# Mutating a minibinder against a DUF2703 protein

The target was a DUF2703 domain-containing protein from a candidate division KSB1 bacterium, possibly just one domain of it: MHIEFLYFRGCPNHEAARKLLFEVLRENRIKTTLHNIRIDSRDEAVAKRFLGSPTIRINGRDIDPSAEHRADFGMQCRVYLAGGKYTGMPSKEMIRSALQKALADSAAPTANAPNMERFTSPICC

The starting binder had 65 residues: DIDIREFIKDQKPFFRYAARMLEKRGEKSEVMKFRLPDGRALYFHVRLVYRKNGRPAVRIRRIRR

Predicted complex (target, then binder):
Amino acid sequence: MHIEFLYFRGCPNHEAARKLLFEVLRENRIKTTLHNIRIDSRDEAVAKRFLGSPTIRINGRDIDPSAEHRADFGMQCRVYLAGGKYTGMPSKEMIRSALQKALADSAAPTANAPNMERFTSPICC
Amino acid sequence: DIDIREFIKDQKPFFRYAARMLEKRGEKSEVMKFRLPDGRALYFHVRLVYRKNGRPAVRIRRIRR
């Protein structure tokens, strides 16, 4: 599992958002390297497809599903929508949902039946 | 339309921090850009001011484009 945390120092919400991300990771007992990426220029923001600070990606996918096809990159403060209200960072629930989806996608060959070839034959073995 | 007063109120911790950073950098003001989920951008002129008790604060003004 690969987690990226992208931020711009001009937008101070990244510290609170990082704490929120760590809280969700701990809830799920996930040990992984968090890649903190500071965006320092507009060219870098475009190159890294940075929609604004903070941005969180899990396995290369933005935690906000509605962001998938956006291209409005820049050195900017990212506004999120949660519960009909604009916020300066993702909600805890948005992070949880993205994490659960990533866990499900990576861990579950969905048709993975239990070992049914227990050699259906023997009761004794 | 977005409610600008509600947006500023919801971003109060952000602007409190912005005041301290302006003060630390020795700058009087800056333009801050916010990118909305629908792709619109809001621009605010943020100016460092001081309260009567000496604590830093900001005066915020939306820049219309």

The binder's first strand paired with the target's backbone at Cys77 and Val79, while its first helix lay across the target's Pro12 and Tyr86. All structures and binding effects here are model predictions, not experimental findings.

Each mutant was built on the best design so far, called the reference. Mutated residues belong to the binder, and their contact partners to the target.

## Asp10Ser, Phe34Leu, Gly39Ser

Serine went in place of Asp10 and Gly39, and leucine in place of Phe34. Asp10 had formed a salt bridge with Lys85, Phe34 had rested against Cys77 and Val79, and Gly39 had grazed the target.

In silico, affinity declined. Ser10 traded the bridge for a hydrogen bond to Tyr86's backbone. Leu34 kept only Val79, and the binder's Lys33 lost its contacts, suggesting a frayed strand pairing.

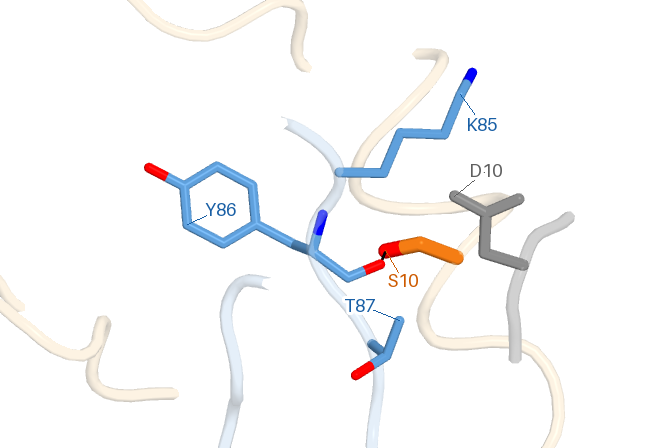
Asp10Ser near Lys85 and Tyr86, with old side chains gray, new ones orange and target residues blue. The close-ups each come from a single predicted structure, whose polar contacts are dashed; a bond that most other predictions lack is treated as absent in the text.

## Tyr17Lys, Lys33Pro, Tyr50Phe

This mutant had lysine in place of Tyr17, proline in place of Lys33 and phenylalanine in place of Tyr50. Tyr17 had touched Pro12, Lys33 had hydrogen-bonded to Gln76 and Cys77's backbone, and Tyr50 had no lasting partner.

It was predicted to grip more tightly and became the reference. Lys17 still met Pro12, and Pro33 kept the backbone bond but lost the bond to Gln76. Proline may have stiffened the strand, though the contacts offered no explanation.

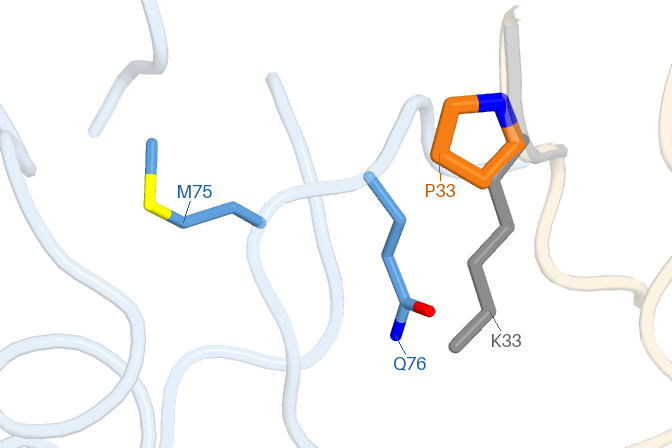
Lys33Pro beside Met75 and Gln76.

## Phe14Tyr, Lys17Arg, Met21Lys

Tyrosine went in place of Phe14, arginine in place of Lys17 and lysine in place of Met21. All three old residues had touched Pro12, with Phe14 also reaching Cys11, Asn13 and Cys77.

With these mutations, the modelled hold loosened. Tyr14 lost Cys11 and Asn13, and Lys21 left Pro12. More polar side chains probably suited this nonpolar patch less well.

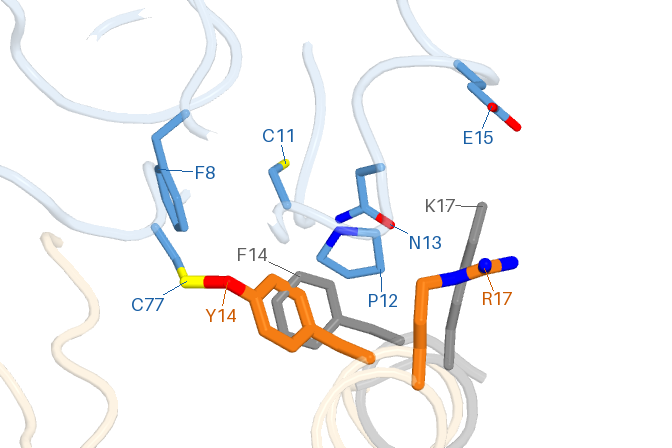
Phe14Tyr and Lys17Arg around Pro12, Asn13 and Cys77.

## Gln11Asn, Ser29Ala

Asparagine went in place of Gln11, which had only brushed Tyr86, Thr87 and Gly88, and alanine in place of Ser29, which had no steady partner.

The prediction was a better binder, and both mutations were kept. Asn11 hydrogen-bonded to Tyr86's backbone, perhaps because its shorter amide fitted the gap. Ala29 stayed off the interface.

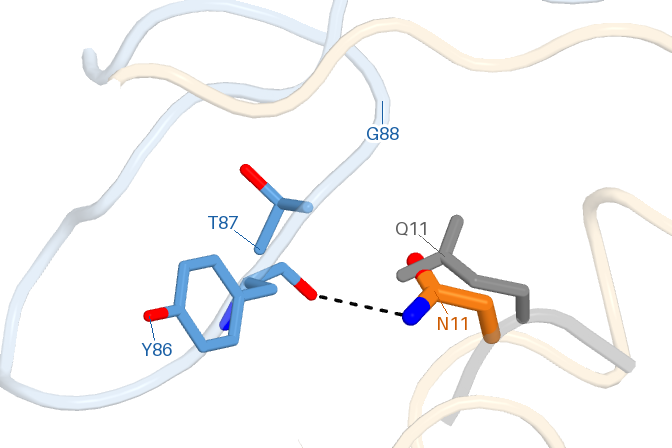
Gln11Asn beside Tyr86, Thr87 and Gly88.

## Phe14Met, Arg16Asp, Arg64His

Methionine went in place of Phe14, aspartate in place of Arg16 and histidine in place of Arg64. Only Phe14 had made steady contacts, with Pro12, Asn13 and Cys77.

The set was predicted to benefit binding and was carried forward. Met14 gave up Cys77, but the binder's Asn11 gained Thr87 and its Met32 gained Pro12. Flexible methionine may have let these residues settle closer, although the other mutations could also have contributed.

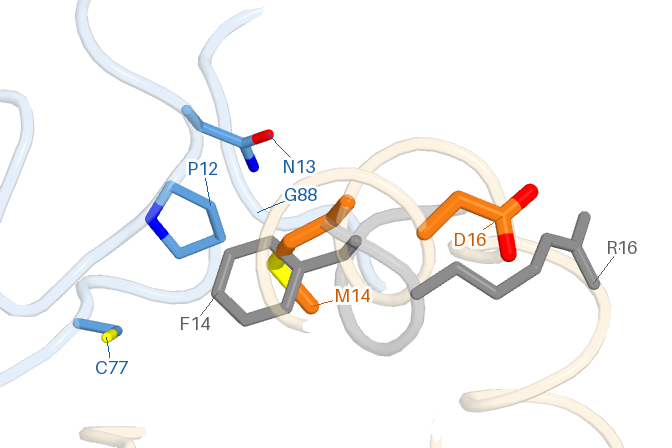
Phe14Met and Arg16Asp, with Pro12, Asn13 and Cys77.

## Ile2Val, Arg35Gly, Leu36Asp

This mutant had valine in place of Ile2, glycine in place of Arg35 and aspartate in place of Leu36. Ile2 had touched Tyr86, and Leu36 Val79. Arg35 had formed a salt bridge with Asp72, hydrogen-bonded to Gln76 and paired with the target's backbone.

Computed affinity fell steeply, and no reliable pose emerged. Removing arginine's side chain while putting a charge beside nonpolar Val79 plausibly undid the strand pairing.

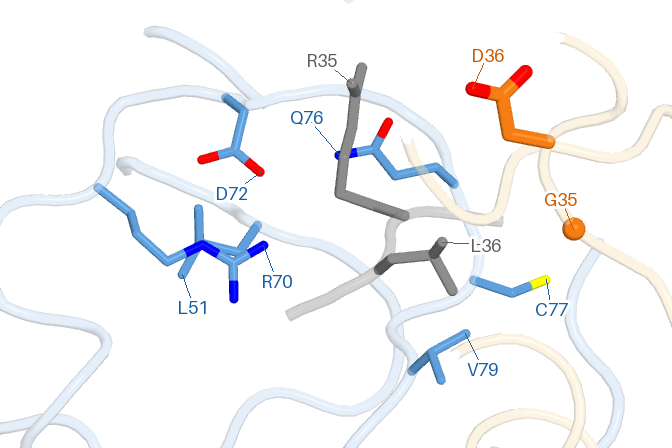
Arg35Gly and Leu36Asp overlaid on the reference pose, near Asp72, Gln76 and Val79.

## Arg35Lys, Pro37Tyr

Lysine went in place of Arg35, the partner of Asp72 and Gln76, and tyrosine in place of Pro37, which had nestled against Val79, Tyr80 and Tyr86.

This form was predicted to grip less tightly. Lys35 kept the backbone pairing but neither side-chain bond, and Tyr37 exchanged Val79 and Tyr80 for Leu81. Either loss could have been responsible.

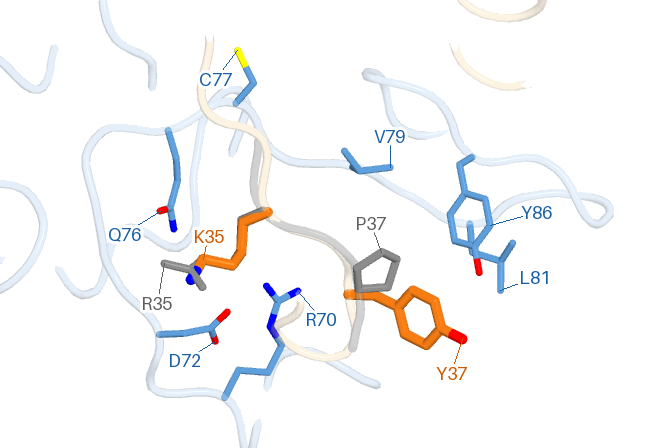
Arg35Lys and Pro37Tyr among Asp72, Gln76, Leu81 and Tyr86.

## Asp10Glu, Lys17Tyr

Glutamate went in place of Asp10, by now only skimming Lys85 and Tyr86, and tyrosine in place of Lys17. In this reference, Lys17 touched Pro12 and formed a salt bridge with Glu15.

With both present, the modelled hold loosened sharply. Glu10 gained a bridge to Lys85, but uncharged Tyr17 could not keep the one to Glu15, and the binder's Met21 lost Pro12. Those losses apparently outweighed the gain.

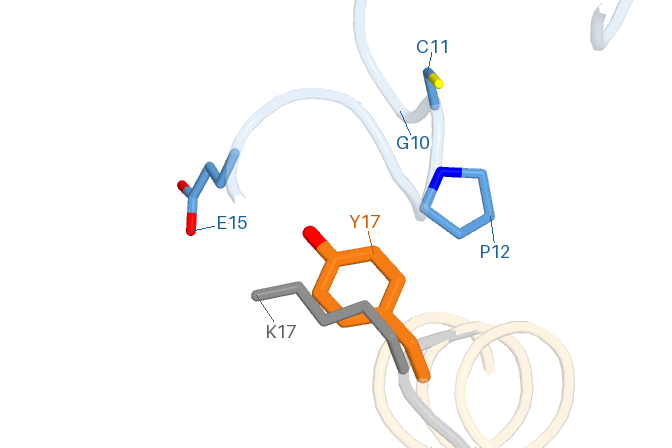
Lys17Tyr near Pro12 and Glu15.

## Met21Gln, Met32Gln, Leu36Ile

Glutamine went in place of Met21 and Met32, both of which had leaned on Pro12, and isoleucine in place of Leu36, which had covered Val79.

The prediction was a far poorer binder, without a trustworthy pose. Polar amides probably made a poor cover for Pro12, and isoleucine's different branching may have added to the cost.

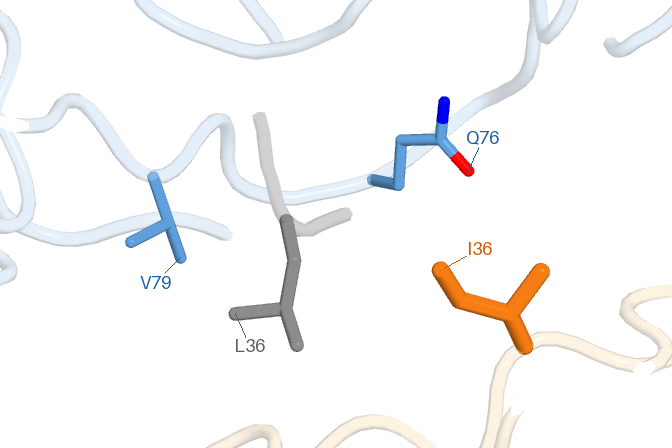
Leu36Ile overlaid on the reference pose, near Gln76 and Val79.

## Arg35Tyr, Leu36Tyr

Tyrosine went in place of both Arg35, which had bonded to Asp72 and Gln76, and Leu36, which had sat against Val79.

The pair was predicted to be highly detrimental. The backbone bonds survived, but Tyr35 lost arginine's side-chain bonds. Tyr36 moved from Val79 to Tyr86, which the binder's Pro37 no longer touched. Backbone pairing alone seemed insufficient.

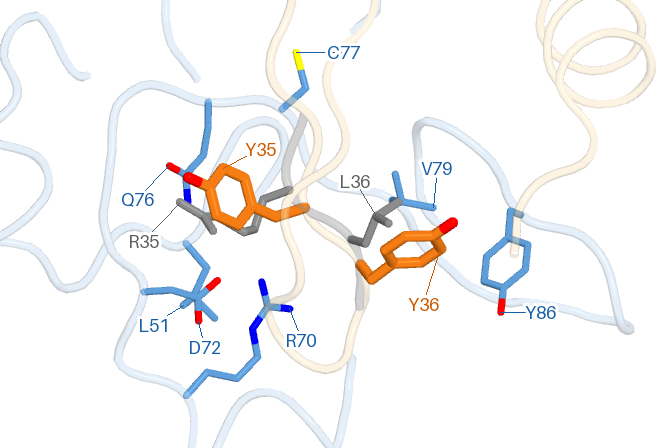
Arg35Tyr and Leu36Tyr near Asp72, Gln76, Val79 and Tyr86.

## Phe34Tyr, Gly39Gln

Tyrosine went in place of Phe34, which had lain against Cys77 and Val79, and glutamine in place of Gly39, which had grazed Arg70 and Asp72.

In silico, affinity dropped sharply, and the binder could not be placed with confidence. The hydroxyl may have been unwelcome in a nonpolar spot, or the strand may have needed glycine's flexibility.

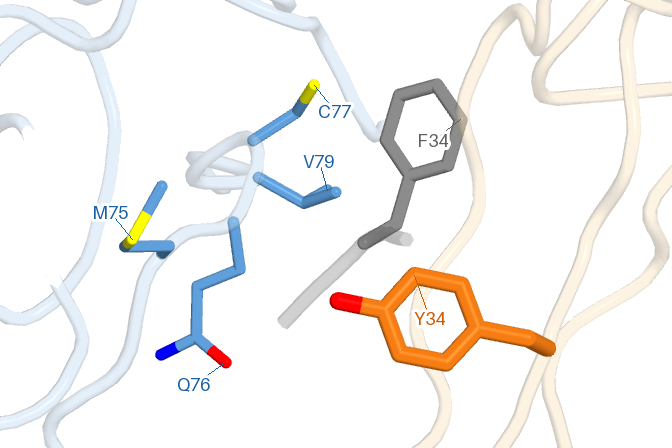
Phe34Tyr overlaid on the reference pose, beside Cys77 and Val79.

## Asn11Arg, Met14Pro

Arginine went in place of Asn11, which had hydrogen-bonded to the backbone of Tyr86 and Gly88, and proline in place of Met14, which had touched Pro12 and Asn13.

This form was predicted to grip far less tightly. Arg11 found no steady partner, Pro14 made only a backbone bond to Asn13, and the binder's Lys17 lost Glu15. Proline probably distorted the helix as well.

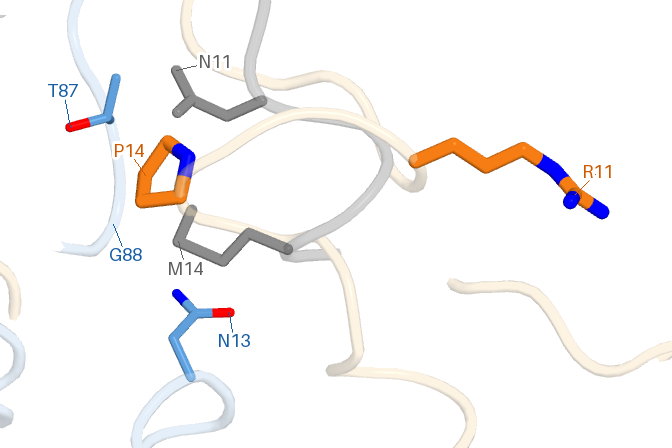
Met14Pro and Asn11Arg near Asn13, Thr87 and Gly88, with the reference overlaid on the new pose.

## Met14Lys, Phe34Tyr, Arg35Lys

Lysine went in place of Met14 and Arg35, and tyrosine in place of Phe34. Met14 had touched Pro12 and Asn13, Phe34 had covered Cys77 and Val79, and Arg35 had bonded to Asp72 and Gln76.

With all three, the modelled hold weakened greatly. Lys35 kept the salt bridge but not the hydrogen bond to Gln76. Lys14 and Tyr34 both touched Cys77, so burying polar groups there may have been costly.

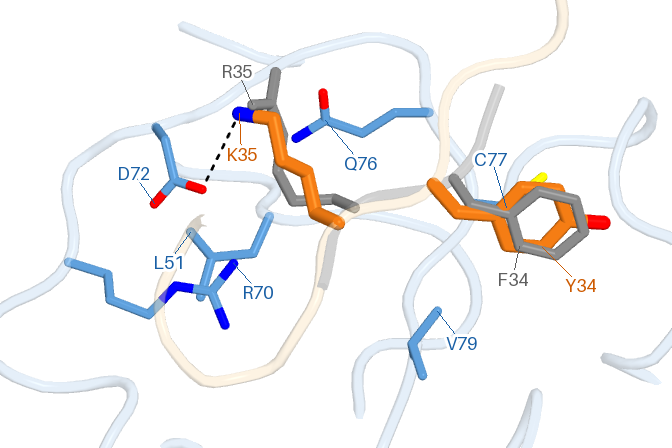
Arg35Lys and Phe34Tyr near Asp72, Gln76, Cys77 and Val79.

## Met21Leu, Phe34Gln

Leucine went in place of Met21, a neighbor of Pro12, and glutamine in place of Phe34, the ring against Cys77 and Val79.

The prediction was a much poorer binder. Gln34 hydrogen-bonded to Cys77's backbone, but the pose shifted, and neither Leu21 nor the binder's Met14 held Pro12. The ring may have been keeping the binder in position.

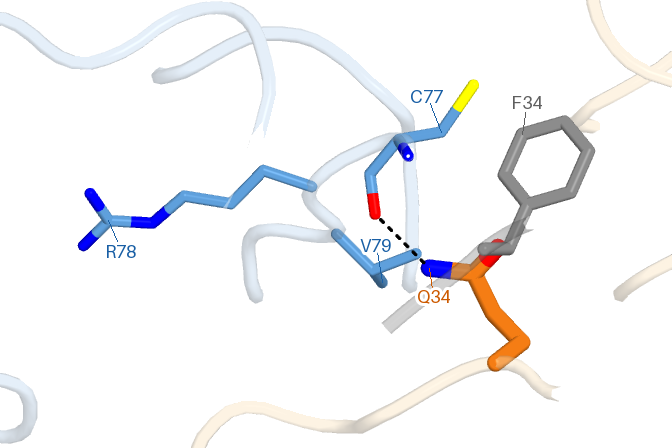
Phe34Gln beside Cys77, Arg78 and Val79.

## Ile2Val, Asp16Glu, Pro33Lys

Valine went in place of Ile2, glutamate in place of Asp16 and lysine in place of Pro33. Ile2 had touched Tyr86, Asp16 had no steady partner, and Pro33 had met Gln76 and Cys77.

The set was predicted to be roughly neutral, and the reference stood. Val2 kept Tyr86, while Lys33 regained its hydrogen bond to Gln76. Proline therefore seemed unlikely to explain the earlier gain by itself.

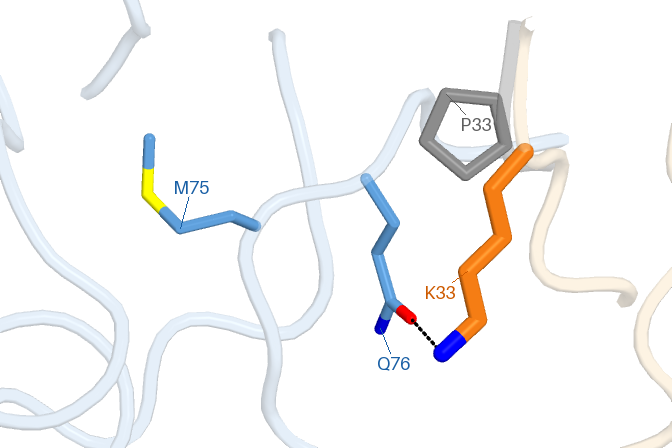
Pro33Lys beside Met75 and Gln76.

## Met21Ile, Pro33Thr

Isoleucine went in place of Met21, which had touched Pro12, and threonine in place of Pro33, which had rested on Gln76 and bonded to Cys77's backbone.

Computed affinity was about level with the reference, which was retained. Ile21 kept Pro12 and added Gly10. Thr33 preserved both contacts, probably because the backbone bond needed no particular side chain.

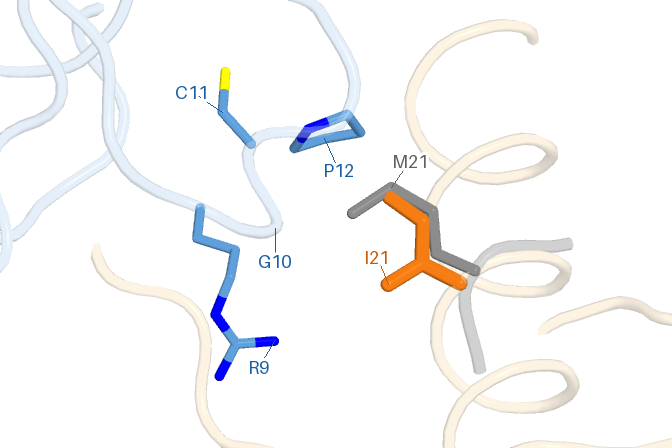
Met21Ile near Gly10, Cys11 and Pro12.

## Met14Tyr, Lys17Arg, Leu36Ala

Tyrosine went in place of Met14, arginine in place of Lys17 and alanine in place of Leu36. Met14 and Lys17 had flanked Pro12, with Lys17 also bridging to Glu15, and Leu36 had covered Val79.

This form was predicted to grip less tightly. Tyr14 added Cys77 and Gly88, and Arg17 hydrogen-bonded to Asn13 and Pro12's backbone. Those gains apparently could not offset losing the Glu15 bridge and leucine's contact with Val79.

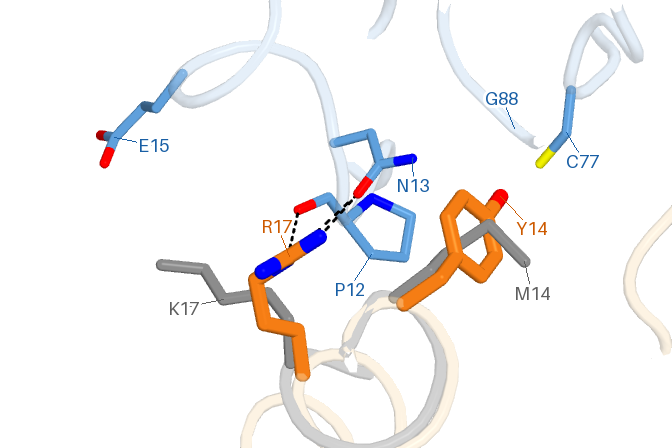
Met14Tyr and Lys17Arg around Pro12, Asn13 and Glu15.

## Ile2Val, Asp10Gln, Lys17Tyr

Valine went in place of Ile2, glutamine in place of Asp10 and tyrosine in place of Lys17. Ile2 had touched Tyr86, Asp10 had skimmed Lys85, and Lys17 had met Pro12 and Glu15.

With these mutations, the modelled hold loosened markedly. Val2 kept Tyr86 and Gln10 leaned on Lys85, but the Glu15 bridge vanished, and the binder's Met21 and Met32 left Pro12. Tyrosine's ring may have crowded them out.

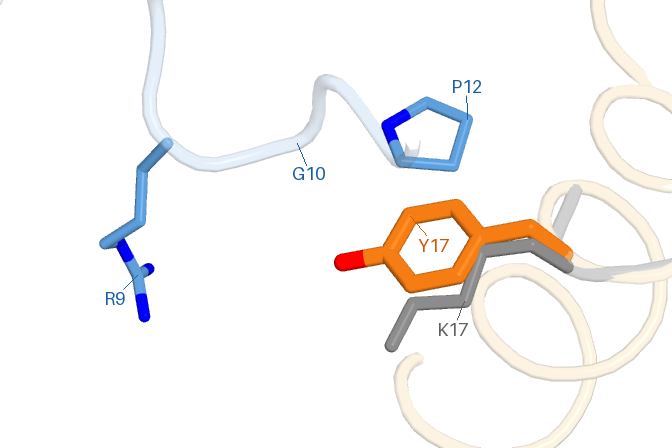
Lys17Tyr near Gly10 and Pro12, with the reference overlaid on the new pose.

## What this target wants

The best design was the fifth mutant, predicted to bind far better than the start, with a confidently modelled interface: DIDIREFIKDNKPMFDKAARMLEKRGEKAEVMPFRLPDGRALYFHVRLVFRKNGRPAVRIRRIHR

It carried Asn11, Met14, Asp16, Lys17, Ala29, Pro33, Phe50 and His64.

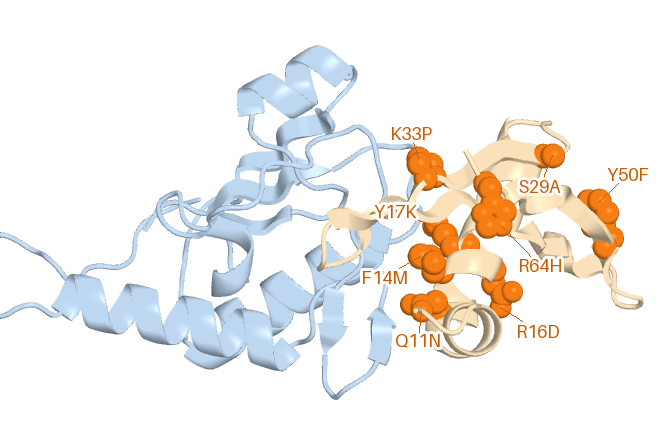
The final complex, with the target pale blue, the binder pale orange and mutated side chains as orange spheres.

Mutations always came in groups, so individual roles remain inferences. On the binder's strand, the predictions favored Phe34 and Leu36 against the target's Val79, Arg35 bonding to Asp72 and Gln76, and compact Pro37 against Val79, Tyr80 and Tyr86. Every mutant that altered one of these was predicted to bind worse, even with similar side chains.

On the helix, they favored a short amide at position 11 for the target's backbone at Tyr86 and Gly88, and lysine at 17 for its Glu15. The target's Pro12 was best covered by nonpolar side chains: methionine at binder positions 14 and 32, and methionine or isoleucine at 21. The binder's Phe7, never varied, covered Val79 and Tyr86, while positions 2, 16 and 33 tolerated the alternatives tried together.

The predictions argued against polar groups at 14, 21 and 34, proline at 14, tyrosine at 17, and trading away nonpolar packing for an extra hydrogen bond.